Tuning an antibody against ribosomal protein uL23

The target is large ribosomal subunit protein uL23, or possibly one domain of it: MSSHRVILSPRSKERALYMLDDNKLEFYVSRISTKADIRKAVQELFQVEALKVNTRITKEGKLAIVRLTPDHSAEDLSNRLGIL

The starting antibody Fv has a heavy chain (HC) and a light chain (LC), each numbered sequentially: VH: QVQLVQSGAEVKKPGSSVKVSCKASGGTFRNLAISWVRQAPGQGLEWMGRILPIYGITNYAQKFQGRVTITADESTSTAYMELSSLRSEDTAVYYCASRNPSVGNDFNTFGIWGQGTMVTVSS VL: DIQMTQSPSSLSASVGDRVTITCRASQGISKYLAWYQQKPGKAPKLLIYDASTLQTGVPSRFSGSGSGTDFTFTISSLQPEDIATYYCQQYRYIPVTFGGGTKVEIK

Predicted starting complex, target first:
Amino acid sequence: MSSHRVILSPRSKERALYMLDDNKLEFYVSRISTKADIRKAVQELFQVEALKVNTRITKEGKLAIVRLTPDHSAEDLSNRLGIL
Amino acid sequence: QVQLVQSGAEVKKPGSSVKVSCKASGGTFRNLAISWVRQAPGQGLEWMGRILPIYGITNYAQKFQGRVTITADESTSTAYMELSSLRSEDTAVYYCASRNPSVGNDFNTFGIWGQGTMVTVSS
Amino acid sequence: DIQMTQSPSSLSASVGDRVTITCRASQGISKYLAWYQQKPGKAPKLLIYDASTLQTGVPSRFSGSGSGTDFTFTISSLQPEDIATYYCQQYRYIPVTFGGGTKVEIK
């Protein structure tokens, strides 16, 4: 699955702020995507390294929680993306 | 690879609006970040704002807040910049610019530039 | 907003000279700094990103260094085709901001 079809949208701005302290970002992802697909997509799209990917199914869709490696900052990435 | 092609030059009267288009080809549009950068004659570069098509998020420089609207149409791979209430000091070349996704540039670096669109504002 | 103070505003040098341009950010921007070259009538061209990483296809005579607030761009041996205006740009924070530019001319 190509990386541009895996990541659909960020979670709300307020929710994203709660995850930054844990070096995490949250995205709604394609329902058929695997953790490996999500890791690859995040790393290619945002030029970061992912330490861990968790997923869960919600009423609103499949949600991915991506923890970045210590060499990357979720807060810095959010600043560069303009979502803070 | 990715190319950005802009609409043609425009001559406008003060108080009017201009809408410049920027069509992307050779890549995946939603993976781009399309920024608009202007340059008045003999002057430096000035970032106006940006759209992230993947998130539909726009950000504007404070100087242009309230006068600039940046939009994107994923179906045509085209971004638009509309600047309203034009003044003579808005006379400039307007560039669209994006990261080069083939080499992994950050969203806010400009590895790919459109050819520029001259907008002249005169009475 | 991050202010980028670029110096000098212009310089003249001979072919073969080492040319140095500096850029100072009003607050820390880590390594999120790029350098651009612009020739008259043309769009800017990205030369360096992440303060020191050469963009693909850029000659090795161009280099960059620095982190935090103070950054340096160097042309190790100025060539005639390097006549241009050079800009730094920070991209750690939105809005992104450019330095005022440095016009490089041949003596």
């Amino acid at each position: 699955m190509s990386s541009h079809r895996v990541i659909l949208s960020p979670r709300s701005k307020e929710r994203a702020l709660y995850m930054l302290d844990d070096n995490k970002l949250e995205f709604y992802v394609s329902r058929i995507s695997t953790k490996a697909d999500i890791r690859k997509a995040v790393q290619e799209l945002f030029q970061v390294e992912a330490l861990k990917v968790n997923t869960r199914i919600t009423k609103e869709g499949k949600l991915a929680i991506v923890r970045l490696t210590p060499d990357h900052s979720a807060e810095d990435l959010s600043n560069r993306l303009g979502i803070l | 690879q990715v190319q950005l092609v802009q609409s043609g030059a425009e001559v406008k009267k003060p108080g009017s609006s201009v809408k410049v288009s920027c069509k992307a080809s050779g890549g995946t549009f939603r993976n781009l970040a399309i920024s608009w950068v202007r340059q008045a004659p003999g002057q430096g570069l000035e970032w106006m704002g940006r759209i992230l098509p993947i998130y539909g998020i726009t950000n504007y420089a404070q100087k242009f807040q309230g006068r600039v609207t940046i939009t994107a149409d994923e179906s045509t791979s085209t971004a638009y910049m509309e600047l309203s209430s034009l003044r003579s000091e808005d006379t400039a070349v307007y560039y669209c610019a994006s990261r080069n996704p083939s080499v992994g540039n950050d969203f806010n670096t400009f590895g790919i530039w459109g050819q520029g669109t001259m907008v002249t504002v005169s009475s | 907003d991050i202010q980028m103070t670029q110096s000098p505003s212009s310089l003249s040098a001979s072919v073969g000279d080492r040319v140095t341009i500096t850029c100072r950010a009003s607050q820390g921007i880590s390594k999120y700094l790029a350098w651009y070259q612009q020739k008259p009538g043309k769009a800017p061209k990205l030369l360096i990103y992440d303060a020191s990483t050469l963009q693909t296809g850029v000659p090795s005579r161009f280099s960059g260094s620095g982190s935090g607030t103070d950054f340096t761009f160097t042309i190790s041996s100025l060539q005639p085709e390097d006549i241009a205006t050079y800009y730094c740009q920070q991209y750690r924070y939105i809005p992104v901001t450019f330095g005022g530019g440095t016009k490089v001319e041949i003596k």

However plausible they look, the structures and binding effects described here are all computed, not measured.

The first candidate combines HC Gly104→Leu, LC Tyr32→Lys and LC Tyr93→Leu. It ranks far worse than the starting design, which remains the current lead. In the lead, LC Tyr32 lies against the target's Arg80 and hydrogen-bonds to it, LC Tyr93 rests on target Asn79, and HC Gly104 grazes target Gln47. The candidate cannot be placed reliably, so its contacts are unknown. A lysine beside an arginine could be repulsive, but any of the substitutions may be responsible.

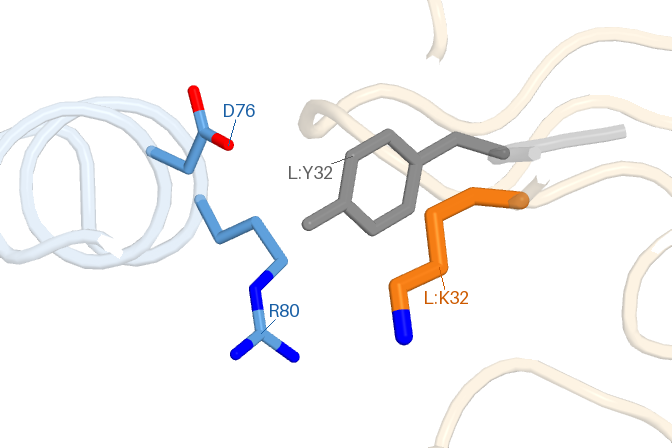
LC Tyr32→Lys near target Asp76 and Arg80, with the old side chain in gray, the new one in orange and target residues in blue. Dashes in these pictures mark polar contacts in a single prediction; the discussion ignores those that don't recur across predictions.

Next come HC Leu52→Phe, HC Asp106→Asn and LC Tyr93→Ala, and predicted binding is far worse. Again there is no trustworthy binding geometry to inspect. The substitutions enlarge the residue touching target Leu81, remove the charge that forms a salt bridge with target Arg80, and strip away the ring beside target Asn79. Each could plausibly hurt.

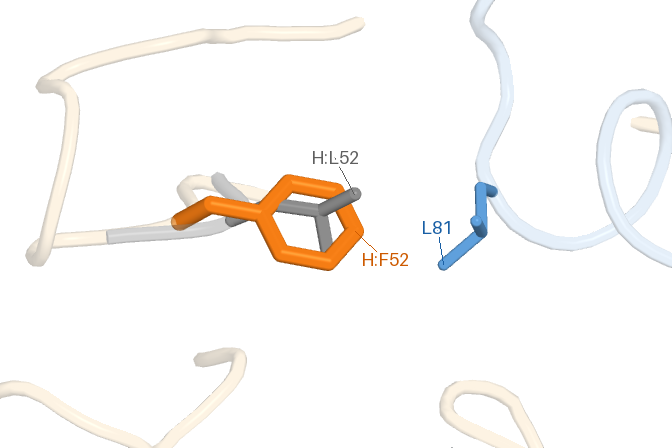
HC Leu52→Phe beside target Leu81, with the candidate laid onto the earlier design's pose.

With HC Tyr55→Thr, HC Asn105→Gly and HC Asn108→Gln, the ranking is about the same, and the lead stays. The smaller HC Thr55 meets target Ile7 and Leu8, where tyrosine reached Ser9, Pro10 and Phe46. HC Gln108 preserves a hydrogen bond to the target's Arg80 backbone, and HC Gly105 stays at the fringe. Elsewhere, new contacts with target Gln47 may offset lost hydrogen bonds to Leu45, Arg80 and Gly82.

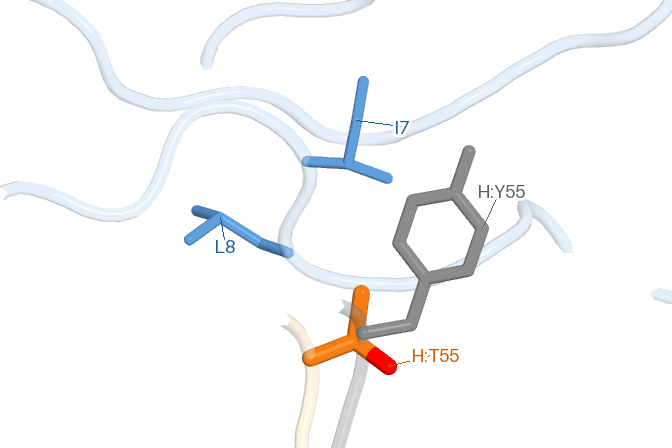
HC Tyr55→Thr near target Ile7 and Leu8, with the old binder laid onto the new pose.

A candidate carrying HC Tyr55→Phe and HC Ile57→Leu ranks far better and becomes the current lead. Without the hydroxyl, this CDR-H2 ring keeps target Ser9, Pro10 and Phe46 and adds Ile7, Leu8 and Phe27. That patch is mostly nonpolar, so phenylalanine probably settles in without the cost of burying a polar group. HC Leu57 only skims target Leu81, Gly82 and Ile83. The contacts point toward the ring, although neither substitution is tested alone.

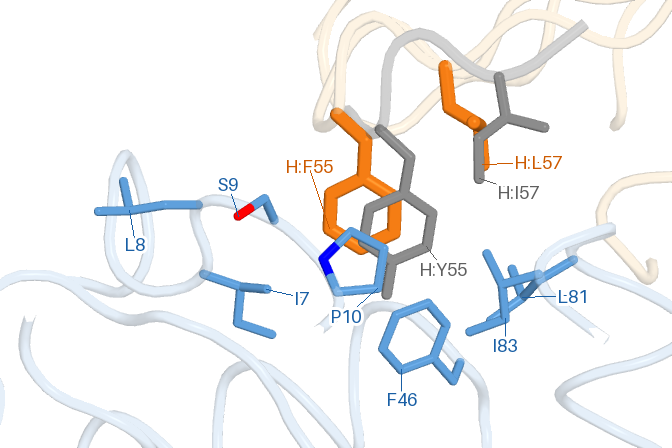
HC Tyr55→Phe and HC Ile57→Leu among target Ile7, Leu8, Ser9, Pro10, Phe46, Leu81 and Ile83.

Pairing HC Ile54→Asp with HC Phe107→Tyr gives far worse predicted binding than the current lead. HC Ile54 sat against target Leu45, whereas the aspartate contacts target Arg5 and hydrogen-bonds to it through the backbone. HC Tyr107 keeps the old ring's neighbors, target Leu45, Phe46 and Leu81, but brings a hydroxyl among them. Both substitutions add polarity at a greasy surface, a likely reason for the drop.

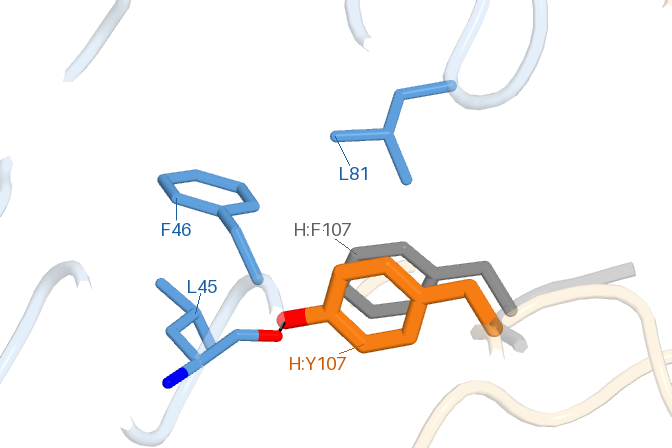
HC Phe107→Tyr against target Leu45, Phe46 and Leu81.

On its own, HC Asp106→Glu leaves the ranking essentially unchanged and is not kept. The longer acid still forms the salt bridge with target Arg80, though it no longer nestles against that residue. This CDR-H3 position appears to accept either length of negatively charged side chain.

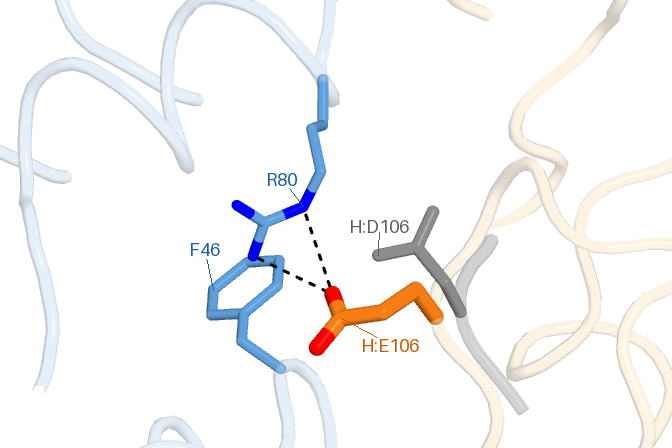
HC Asp106→Glu with target Phe46 and Arg80.

The next candidate brings together HC Pro53→Leu, HC Ile54→Val and LC Arg92→Lys. It is predicted to bind better, and all three pass into the current lead. Neither residue at HC position 53 makes lasting contact with the target. HC Val54 only brushes target Ile7, Leu8 and Leu45, and LC Lys92 retains the arginine's salt bridge to target Asp76. These contacts do not explain the gain, though replacing a proline might let CDR-H2 sit differently.

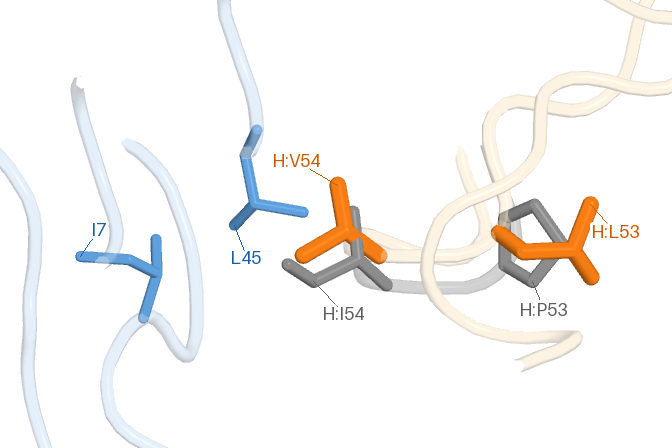
HC Ile54→Val and HC Pro53→Leu, with target Ile7 and Leu45.

HC Asn105→Ala, a single substitution, ranks better and is carried forward. Both the old and new residues make only glancing contact with target Gln47, so the visible changes lie elsewhere. HC Val54 now rests against target Leu45 and Phe46, and HC Arg99 trades its hydrogen bond to the target's Leu45 backbone for one to Gln47. The benefit seems indirect, perhaps a small resettling of CDR-H3 and its neighbors.

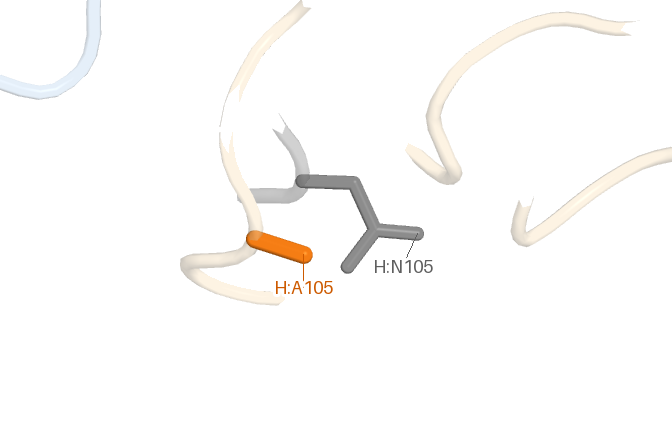
HC Asn105→Ala, with no target residue close enough to be drawn.

Combining HC Val54→Leu, HC Arg99→Thr and LC Tyr32→Val yields a candidate that ranks far worse. HC Leu54 keeps target Leu45 and Phe46, but the two shortened side chains fall out of contact. HC Arg99 had engaged target Gln47, and LC Tyr32 had both touched and hydrogen-bonded to target Asp76 and Arg80. HC Phe107 also loses its hold on target Gln47, Leu77 and Arg80. Lost reach is the likeliest explanation, though the damage cannot be pinned on one position.

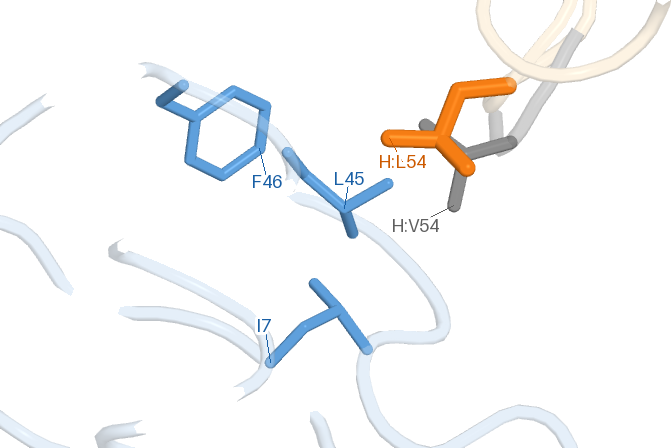
HC Val54→Leu near target Ile7, Leu45 and Phe46.

LC Tyr32→Phe makes no real difference to predicted binding, so tyrosine stays. The ring still lies across target Asp76 and Arg80, while the hydrogen bonds disappear with the hydroxyl. This suggests that the aromatic surface is the useful part here, which would also fit the poor showing of the candidates with lysine or valine.

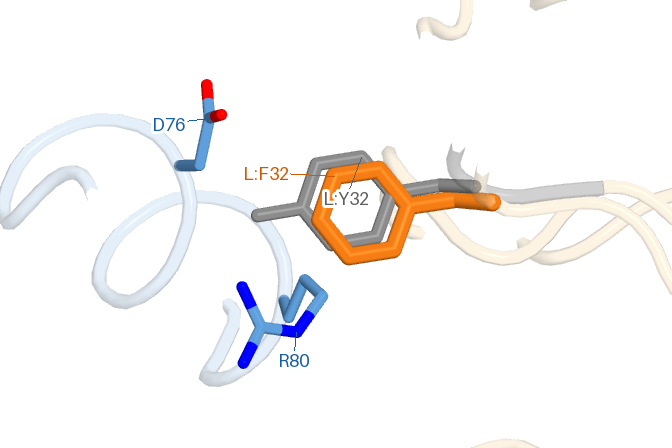
LC Tyr32→Phe beside target Asp76 and Arg80.

After HC Arg30→Gly, HC Arg50→Asn and HC Phe55→Ile, the design is predicted to bind far worse. The arginines had hydrogen-bonded to the target's backbone, HC Arg30 at His4 and HC Arg50 at Arg80 and Leu81, and neither replacement stays in touch. HC Ile55 retains only target Ile7 and Phe46 from the ring's broad footprint. Contacts with target Gln47 weaken too, and a few new ones elsewhere apparently cannot compensate.

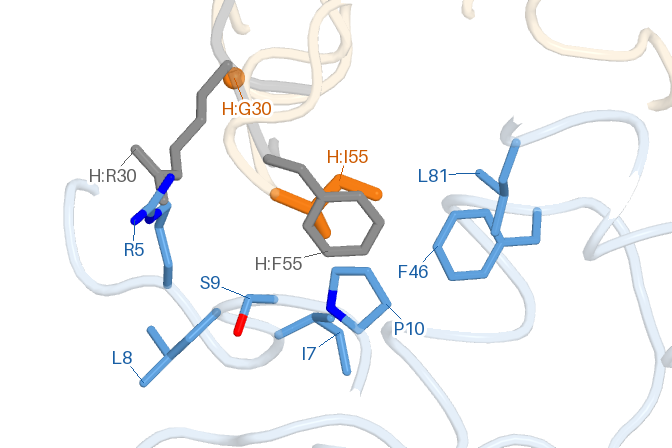
HC Phe55→Ile and HC Arg30→Gly, with target Arg5, Ile7, Leu8, Ser9, Pro10, Phe46 and Leu81.

A candidate with only HC Asn31→Arg ranks about level with the current lead and is set aside. The arginine keeps the contact with target Leu45 and adds a hydrogen bond to target Ser3. A bond near the end of a chain may be worth little, since water competes for it and flexible partners must be held still.

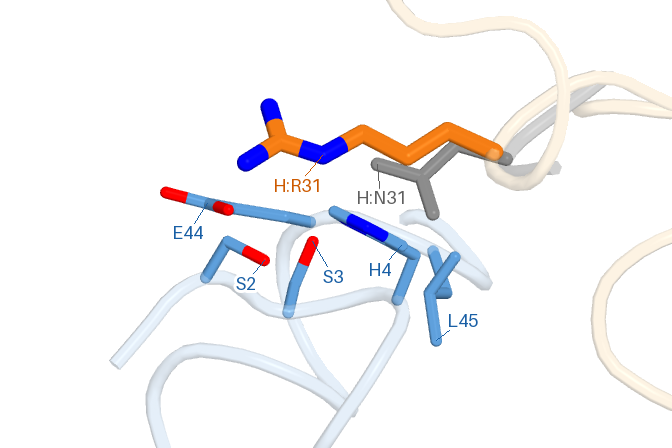
HC Asn31→Arg near target Ser2, Ser3, His4, Glu44 and Leu45.

HC Arg30→Gln together with LC Tyr91→Lys ranks worse. The glutamine exchanges the bond to the target's His4 backbone for contact and a hydrogen bond with Arg5. LC position 91 stays on the margin of target Arg80, but now carries a like charge that may be unwelcome. HC Val54 also loses target Phe46, and HC Arg99 moves from target Gln47 back to the Leu45 backbone, undoing shifts that accompanied the previous improvement.

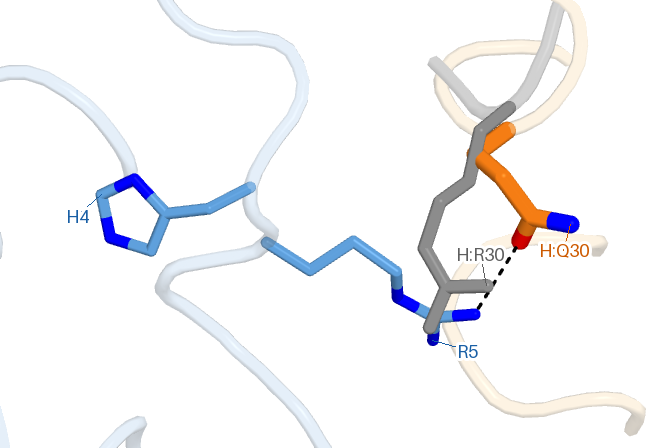
HC Arg30→Gln with target His4 and Arg5.

The trio of HC Leu52→Asp, HC Gly104→Leu and HC Phe107→Trp is predicted to bind far worse. The aspartate loses a light touch on hydrophobic target Leu81, while HC Leu104 gains contact with target Gln47. HC Trp107 keeps target Phe46 and Leu81 and hydrogen-bonds to the Leu45 backbone, but gives up Leu77, Arg80 and the backbone bond to Gln47. The larger ring may fit poorly, although the new charge or the loss of a flexible glycine could matter as much.

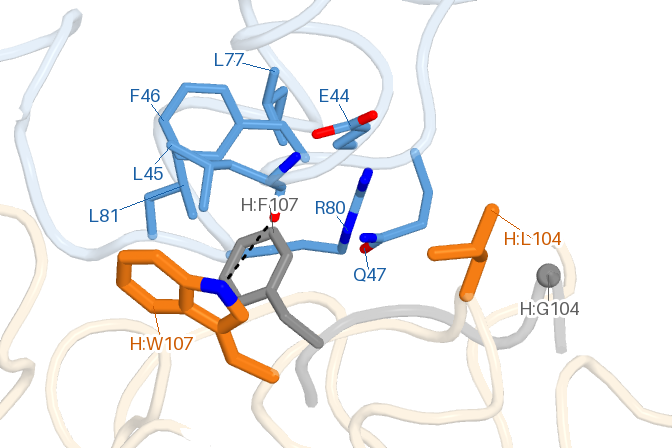
HC Phe107→Trp and HC Gly104→Leu amid target Glu44, Leu45, Phe46, Gln47, Leu77, Arg80 and Leu81.

With HC Asn100→Asp and LC Tyr93→Lys, the ranking holds roughly steady, and neither is adopted. HC position 100 has no lasting target contact either way. LC Lys93 lies against target Asn79 as the tyrosine did, and LC Ile94 gains a backbone-to-backbone hydrogen bond with that same residue. An aromatic ring therefore seems optional at LC position 93.

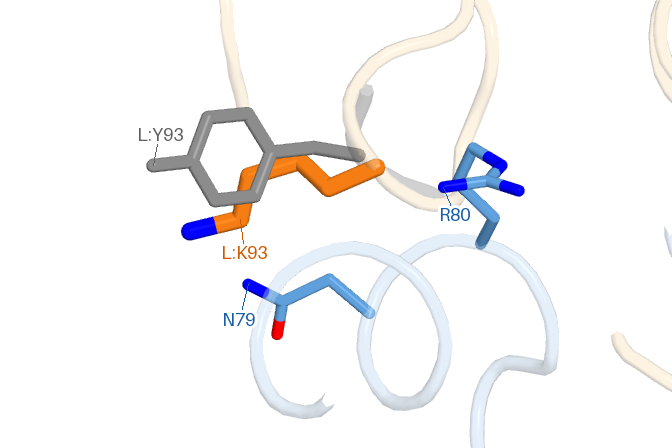
LC Tyr93→Lys beside target Asn79 and Arg80.

HC Asn59→Ser also ranks about the same, leaving the current lead in place. The asparagine hydrogen-bonds to the backbone of target Gly82, and the shorter serine falls out of reach. That bond evidently contributes little to the prediction.

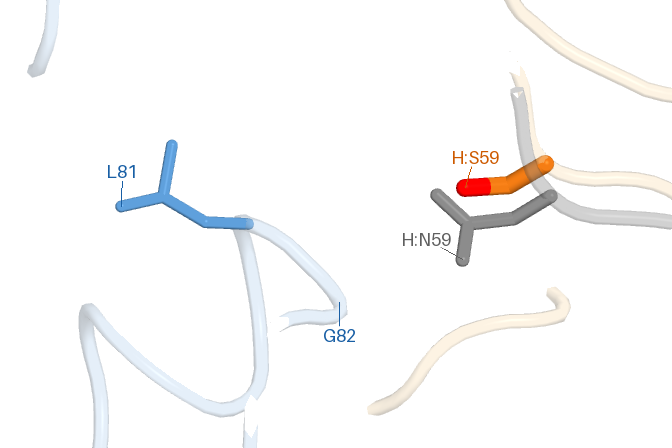
HC Asn59→Ser near target Leu81 and Gly82.

The best design overall ranks far better than the start and has a confidently predicted interface. It carries HC Pro53→Leu, HC Ile54→Val, HC Tyr55→Phe, HC Ile57→Leu, HC Asn105→Ala and LC Arg92→Lys: VH: QVQLVQSGAEVKKPGSSVKVSCKASGGTFRNLAISWVRQAPGQGLEWMGRILLVFGLTNYAQKFQGRVTITADESTSTAYMELSSLRSEDTAVYYCASRNPSVGADFNTFGIWGQGTMVTVSS VL: DIQMTQSPSSLSASVGDRVTITCRASQGISKYLAWYQQKPGKAPKLLIYDASTLQTGVPSRFSGSGSGTDFTFTISSLQPEDIATYYCQQYKYIPVTFGGGTKVEIK

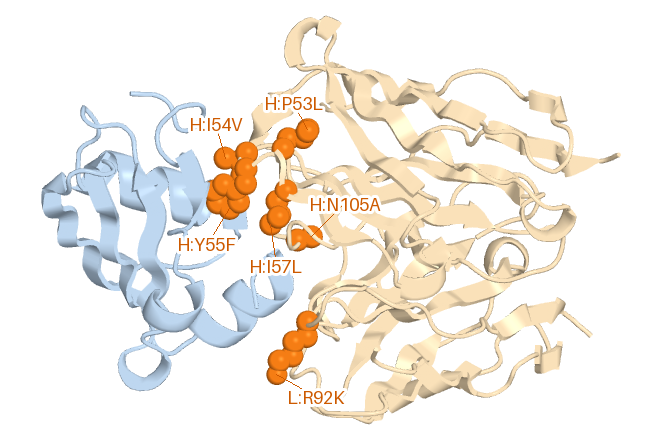
The final complex, with the target in pale blue, the binder in pale orange and side chains that differ from the start as orange spheres.

Against this target, the predictions favor a hydrophobic core built on two phenylalanines. HC Phe55 covers the target's Ile7 to Pro10 stretch along with Phe27 and Phe46, while HC Phe107 meets target Phe46, Leu77, Arg80 and Leu81. A compact nonpolar residue at HC position 54 suits target Leu45 and Phe46, and alanine is preferred to asparagine at HC position 105.

Around that core, the modelled interface rests on complementary charge and reach: an acid at HC position 106 for target Arg80, a base at LC position 92 for target Asp76, and an aromatic ring at LC position 32 spanning both. The best design also keeps the long arginines at HC positions 30, 50 and 99, and an amide at HC position 108, as hydrogen-bond partners. HC positions 31 and 59 and LC position 93 look more forgiving.

The predictions discourage acids at HC positions 52 and 54, a larger or more polar ring at HC position 107, lysines at LC positions 32 and 91 beside target Arg80, and shortening those arginines. These warnings all come from combined substitutions, so they are less certain individually. Adding or removing a hydrogen bond at the rim, by itself, does little to predicted binding.